# Designing a minibinder against AhpD

Our target is the bacterial alkyl hydroperoxide reductase AhpD.

Target sequence: MSIDALKDMLPAYAKDMRLNLSNVLSEAGAEGLTEKQIAAIAVAVSLSTRSKALIENIEAFAAPILTEEELNGAKIAFSIMSMNNIYYRFVHLTSNQEYATIPARLRMNSMANPGIDKVTFELASMAVSAVNGCGMCLDSHEKNLRDHGVTTQAIQSSVRIAAVLFSVGATLN

Starting binder: SYENMSPEDKKAYDEGMAILARFKREAEETGSDDAIDRYMEGEWSYRLNGEKSPKIFAAQLKNLQ

Here is the predicted structure of the unmutated complex.
Amino acid sequence: MSIDALKDMLPAYAKDMRLNLSNVLSEAGAEGLTEKQIAAIAVAVSLSTRSKALIENIEAFAAPILTEEELNGAKIAFSIMSMNNIYYRFVHLTSNQEYATIPARLRMNSMANPGIDKVTFELASMAVSAVNGCGMCLDSHEKNLRDHGVTTQAIQSSVRIAAVLFSVGATLN
Amino acid sequence: SYENMSPEDKKAYDEGMAILARFKREAEETGSDDAIDRYMEGEWSYRLNGEKSPKIFAAQLKNLQ
């Protein structure tokens, strides 16, 4: 398994991540998430880490689960949120409130039809937003997910995936 | 929620939503990348501010026109 390969790459100081990695990606450990949702979240977050080893092994993990179109949709979530997490955190954090009403004029066309279902896209988007620490984006994603009936447990599971994969990716570099 | 908004905030919310609905129609009718991009930015603005800060939402939508 690609996940077993990742665990074997982790040095002794990251031994806790060996157990966390398999747990957060399992259906039992990812309470409230489907296998497709887990895979899409993992793909989007892996790209945020910039670790080639993590990205390759997570895509191998996702390959039997996601179609090519759905895999691309997870990557769109990563791409759009990476931009939005920077811009809207700036708007939130600066004391000059004038920026709050100025149009960003940043293109987001791919968000209209990303090729994966809306809830899975939102979960992946929120997980990336957790990595990048955009509070406004996180609140927006959480509200949208809750409005679609996603439980707090499922939302927590998506962030647990983000936390563990970021740690693994930072370790493997 | 809408029900708990002041009359001023309800007006702003309604104005912003009217503009957003127009952006959606234009994106659907033209299919152009620019129309879709404007609708997507408007939709994102709604998600961030629509209910929490209706006046900011309305201003964002007016400035996108």

Every structure here is computed, and every effect on binding is judged from those models rather than measured.

## Round 1

If we mutate the binder's Glu41 to Asp, the complex is predicted to form less readily. From helix 2, Glu41 hydrogen-bonds to the target backbone at Ala104 and Arg105. Aspartate keeps the charge but only grazes them, so reach probably matters. The starting design remains the parent, our best design so far.

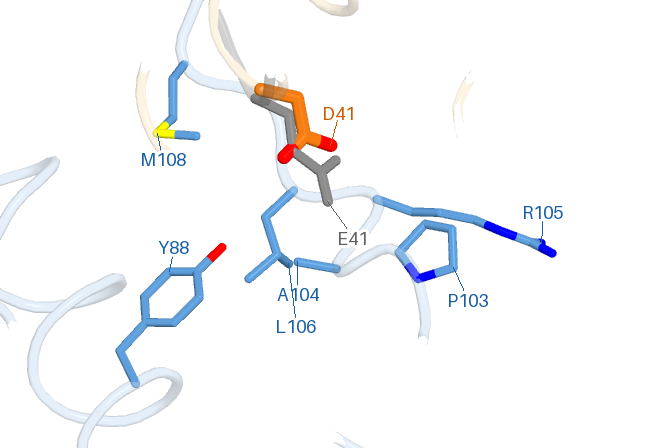
Glu41 to Asp, with the old side chain gray, the new one orange, and target residues including Ala104 and Arg105 blue. Here and below, any dashes link polar atoms that lie close in one sampled model; the text counts only contacts that most of the models share.

## Round 2

Following Trp44 to Phe, also in helix 2, predicted binding is reduced. Tryptophan nestles among the target's Met81, Asn84, Tyr88, Met108, Cys137 and His141. Phenylalanine retains only Asn84 and Tyr88, apparently too small to fill the pocket. We keep tryptophan.

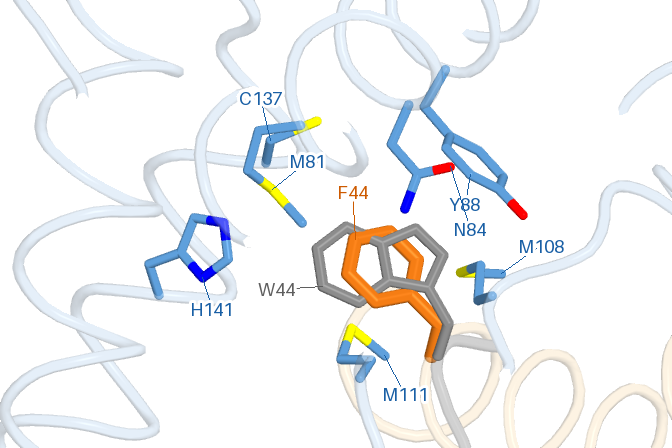
Trp44 to Phe among target Met81, Asn84, Tyr88, Met108, Cys137 and His141.

## Round 3

Now we combine Glu41 to Lys, Leu48 to Tyr and Leu64 to Lys. The modelled effect on binding is strongly detrimental, and the parent stays. No reliable placement emerges, so we cannot read new contacts. Lysine cannot accept hydrogen bonds as Glu41 does, but any of these mutations could contribute.

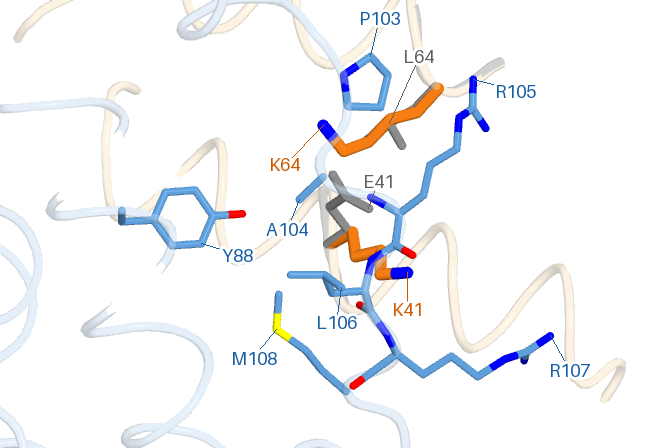
Glu41 to Lys and Leu64 to Lys, overlaid on the parent's pose near target Pro103, Ala104 and Arg105.

## Round 4

Against the parent, Gln60 to Tyr is predicted to make a better binder. In helix 3, glutamine touches target Thr101 and bonds to the Ala100 backbone. Tyrosine lies along Thr101, Ile102 and Pro103, hydrogen-bonding to Tyr88 and the Ala104 backbone. A broad ring with a polar tip seems to suit this loop, and we carry it forward.

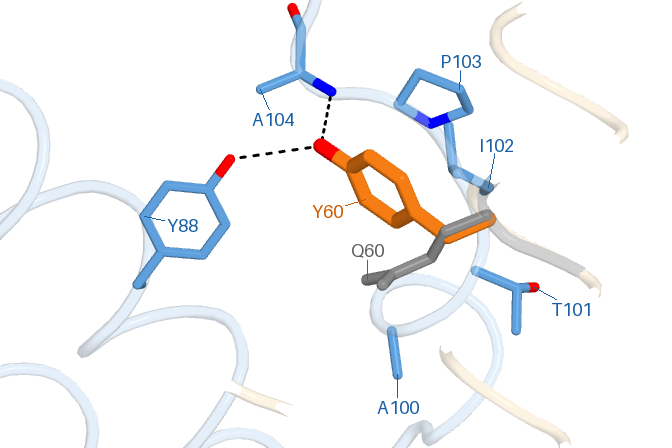
Gln60 to Tyr beside target Tyr88 and Ala100 through Ala104.

## Round 5

With Ala59 to Glu in helix 3, the complex is expected to form about as readily. Either side chain rests against target Thr101, and the added charge finds no partner. We keep the parent.

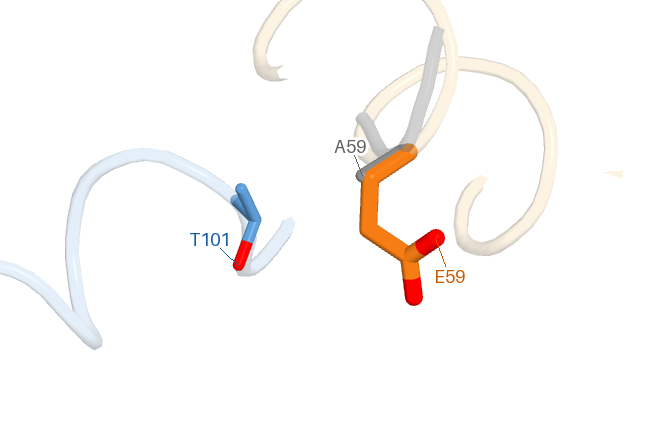
Ala59 to Glu beside target Thr101.

## Round 6

After Asp37 to Gly in helix 2, computed binding is enhanced. We give up a salt bridge to target Arg107 and side-chain bonds to the Met108 and Asn109 backbone. Glycine bonds to Asn109 through its own backbone, and binder Met40 now reaches that residue too. Perhaps removing the side chain lets the helix settle closer. Gly37 joins the parent.

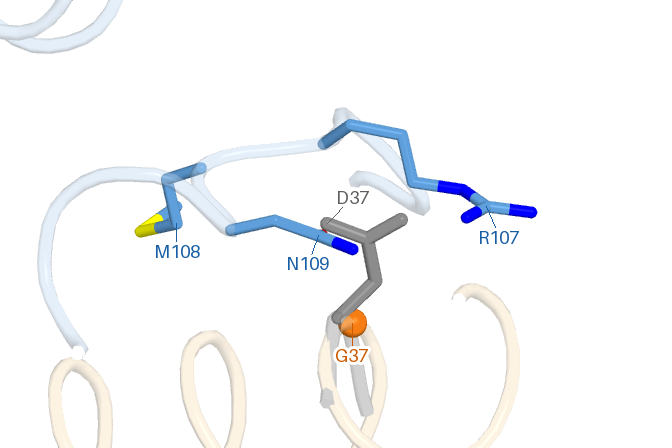
Asp37 to Gly beside target Arg107, Met108 and Asn109.

## Round 7

We try Ala59 to Glu on this new parent, and its predicted effect on binding is essentially neutral. Target Thr101 is still the only partner, which suggests a tolerant position. The parent stands.

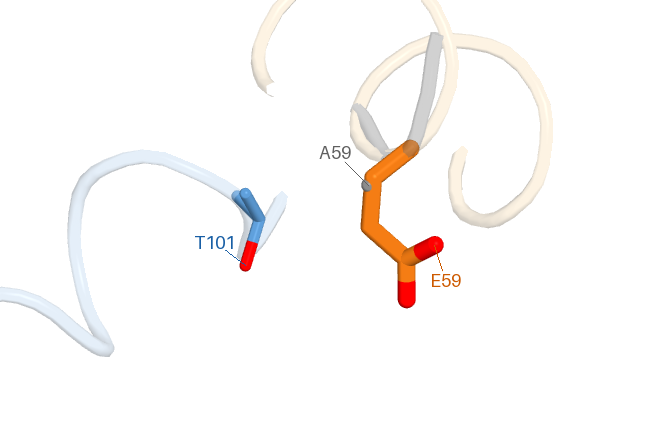
Ala59 to Glu, with target Thr101 alongside.

## Round 8

Leu64 to Lys, at the end of helix 3, is predicted to leave a poorer binder. Leucine sits against target Pro103, a nonpolar ring that lysine hardly reaches. Binder Glu41 also loses its bonds to the target backbone, and binder Tyr60 its bond to target Tyr88. Leucine may steady this whole region, and we retain it.

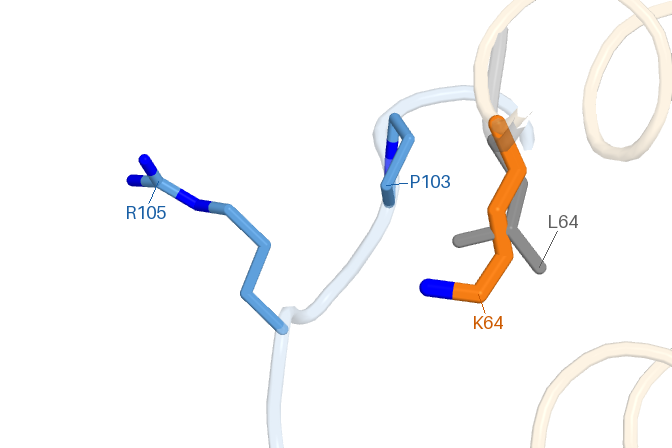
Leu64 to Lys near target Pro103 and Arg105.

## Round 9

If the binder takes Gly37 to Met, Lys52 to Arg and Leu64 to Ala, the modelled complex forms less readily. Methionine leans on target Arg105 through Arg107, but the bond to Asn109 goes. In the binder's loop, arginine fails to keep the salt bridge to target Asp139, while alanine scarcely meets target Pro103. We cannot apportion the loss, and adopt none of them.

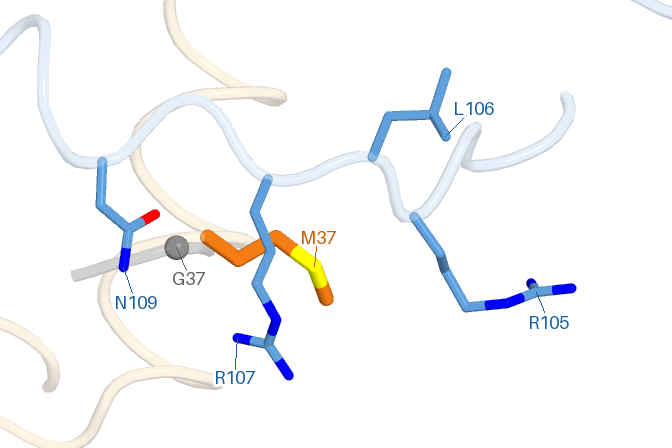
Gly37 to Met near target Arg105, Leu106, Arg107 and Asn109.

## Round 10

Following Glu41 to Arg, Leu48 to Ala and Asn49 to His, predicted binding is greatly reduced. Arginine loses glutamate's bonds to the target backbone, and alanine keeps target Met136 but lets go of Tyr88. Histidine adds a contact with Met136, apparently too little to compensate. The parent stays.

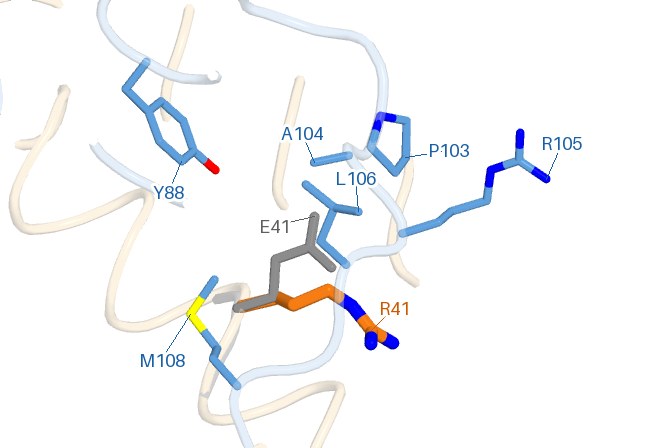
Glu41 to Arg near target Ala104, Arg105, Leu106 and Met108.

## Round 11

Together, Met40 to Ile, Glu41 to Met and Leu48 to Tyr have a sharply detrimental effect on computed binding. The shorter, branched isoleucine loses target Met111 and Ala112. Methionine touches target Arg105 without replacing glutamate's hydrogen bonds, and tyrosine adds target Ser140. Meanwhile, binder Trp44 slips from target Asn84 and Cys137. We keep the parent.

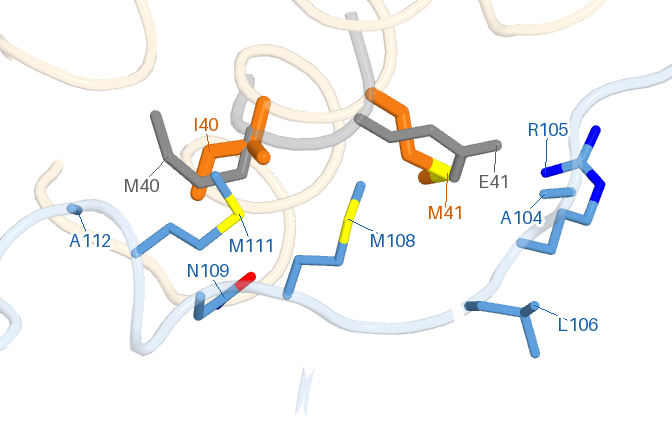
Glu41 to Met and Met40 to Ile near target Arg105, Met108, Met111 and Ala112.

## Round 12

What about Leu48 to Tyr alone? It is predicted to give a poorer binder, though less drastically than the previous combination. Tyrosine keeps target Tyr88 and Met136 and gains Ser140. Yet the binder's Trp44, Glu51 and Tyr60 lose their links to target Cys137, Lys143 and Tyr88, respectively. The larger ring may displace its neighbors, so leucine stays.

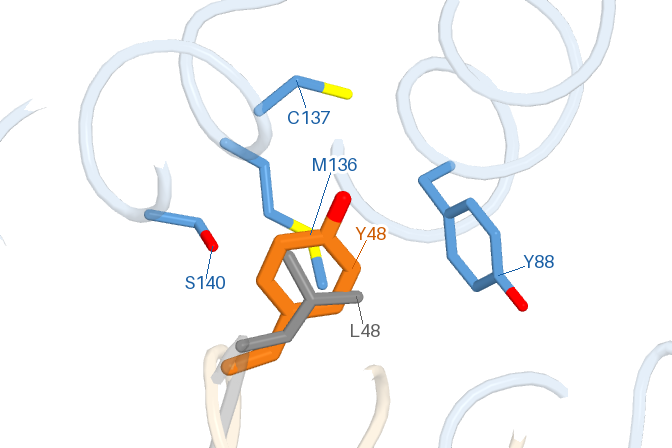
Leu48 to Tyr among target Tyr88, Met136, Cys137 and Ser140.

## Round 13

If we change Ile56 to Trp in helix 3, the complex is expected to form about as readily. Tryptophan keeps target Ala100 and Thr101 and adds Gln97, while binder Glu51 loses its salt bridge to target Lys143. Gain and loss may cancel, and the parent is unchanged.

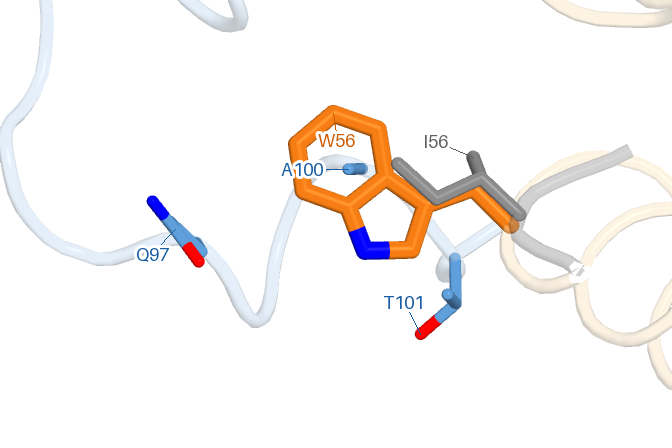
Ile56 to Trp beside target Gln97, Ala100 and Thr101.

## Round 14

Following Arg47 to Gln, Asn49 to Phe and Ala59 to Glu, predicted binding is enhanced, and we carry all three forward. In helix 2, glutamine trades a salt bridge with target Glu122 for hydrogen bonds to Glu122 and Ser140. Phenylalanine meets the target's nonpolar Met136, where asparagine had no lasting contact. Glu59 still rests on target Thr101 and is neutral alone, so the gain probably comes from one or both of the others.

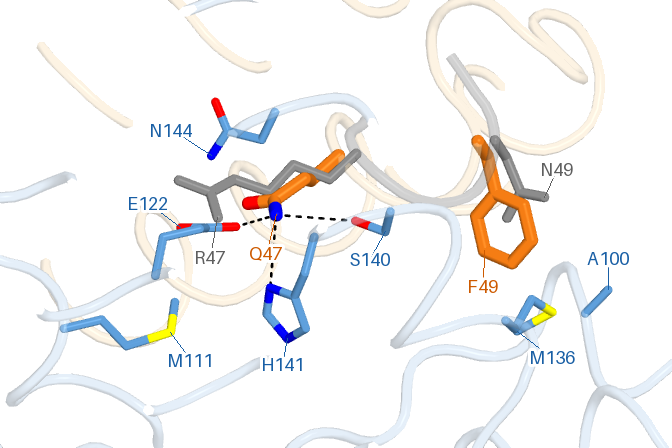
Arg47 to Gln and Asn49 to Phe near target Glu122, Met136, Ser140 and Asn144.

## Round 15

The combined effect of Asp33 to Glu, Met40 to Leu and Asn63 to Trp on modelled binding is severely detrimental. The binder's position becomes uncertain, so contacts cannot explain the result. In the parent, which we keep, Asn63 hydrogen-bonds to the target's Thr101 backbone, and a bulky ring might not fit there.

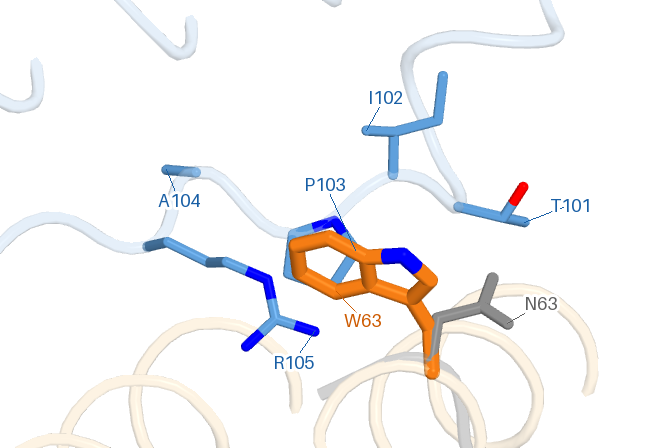
Asn63 to Trp, overlaid on the parent's pose beside target Thr101 through Arg105.

## Round 16

Against the parent, Ile36 to Thr, Glu41 to Trp and Gln47 to Glu are predicted to leave a far poorer binder. Threonine preserves contact with target Asn109. Tryptophan bonds to the target backbone at Leu106 instead of Ala104 and Arg105. The new glutamate bonds to target His141 but sits near Glu122, where like charges probably repel. We discard the set.

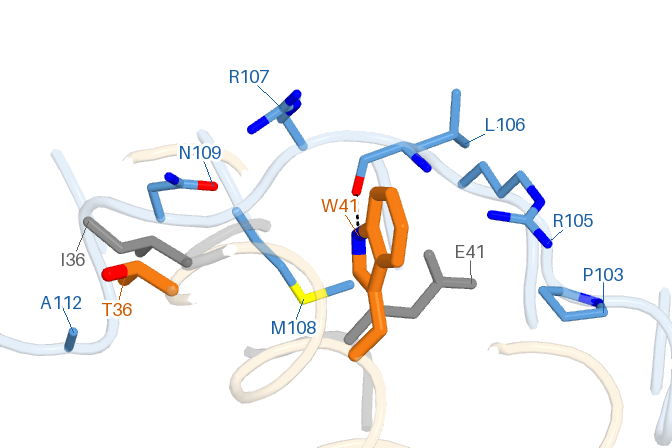
Glu41 to Trp and Ile36 to Thr near target Leu106, Met108 and Asn109.

## Round 17

With Met40 to Tyr, Gln47 to His and Lys52 to Ile, the complex is predicted to form less readily. Histidine preserves glutamine's hydrogen bonds, but tyrosine loses target Asn109 and isoleucine abandons the salt bridge to target Asp139. Those losses are plausible causes, though neither is isolated. The parent remains.

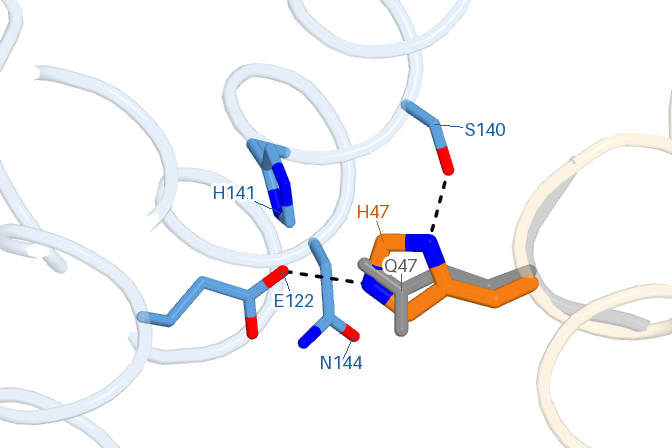
Gln47 to His among target Glu122, Ser140, His141 and Asn144.

## Round 18

After Asp33 to Asn, Gln47 to Phe and Asn63 to Phe, computed binding is greatly reduced, and we keep the parent. The model offers no dependable arrangement to inspect. Phenylalanine cannot make the side-chain hydrogen bonds of binder Gln47 or Asn63, which may be part of the reason.

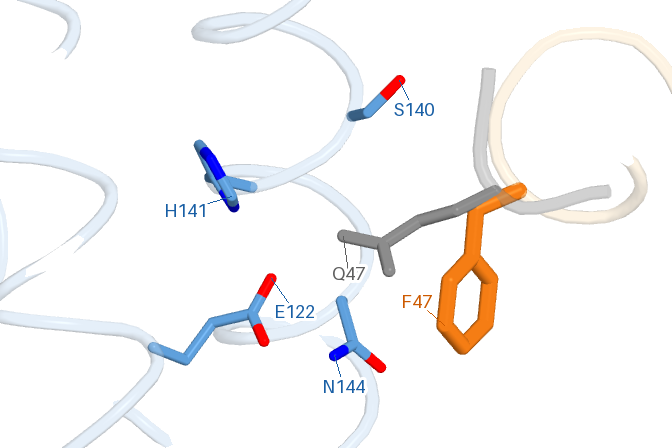
Gln47 to Phe, overlaid on the parent's pose near target Glu122, Ser140, His141 and Asn144.

## What this target wants

Our best design comes from round 14 and is predicted to bind far better than the start. It carries Asp37 to Gly, Arg47 to Gln, Asn49 to Phe, Ala59 to Glu and Gln60 to Tyr.

Final binder: SYENMSPEDKKAYDEGMAILARFKREAEETGSDDAIGRYMEGEWSYQLFGEKSPKIFAEYLKNLQ

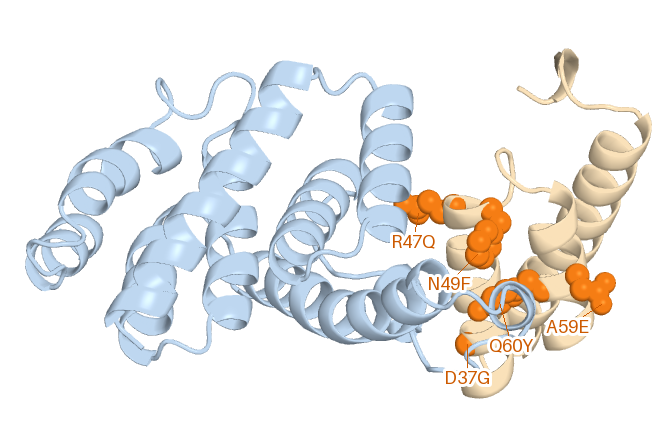
The final complex, with the target pale blue, the binder pale orange and side chains that differ from the start as orange spheres.

So what do the predictions favor? On the binder's helix 2, they favor a pocket-filling tryptophan at 44, a glutamate at 41 long enough to reach the target backbone, and glycine at 37. Position 48 prefers leucine to the bulkier tyrosine. With less certainty, because these mutations come in groups, they favor flexible methionine at 40, a neutral hydrogen-bonding side chain at 47, a nonpolar ring at 49, and lysine at 52 facing target Asp139.

On helix 3, they favor Tyr60 and nonpolar Leu64 against the target loop around Pro103, while binder positions 56 and 59 tolerate the changes tried.

They discourage shrinking the binder's Trp44, replacing Glu41 or putting lysine at 64, and probably an acid at 47 or a large ring at 63. Above all, they favor side chains that leave their neighbors' interactions intact, since a contact gained in one place can cost more elsewhere.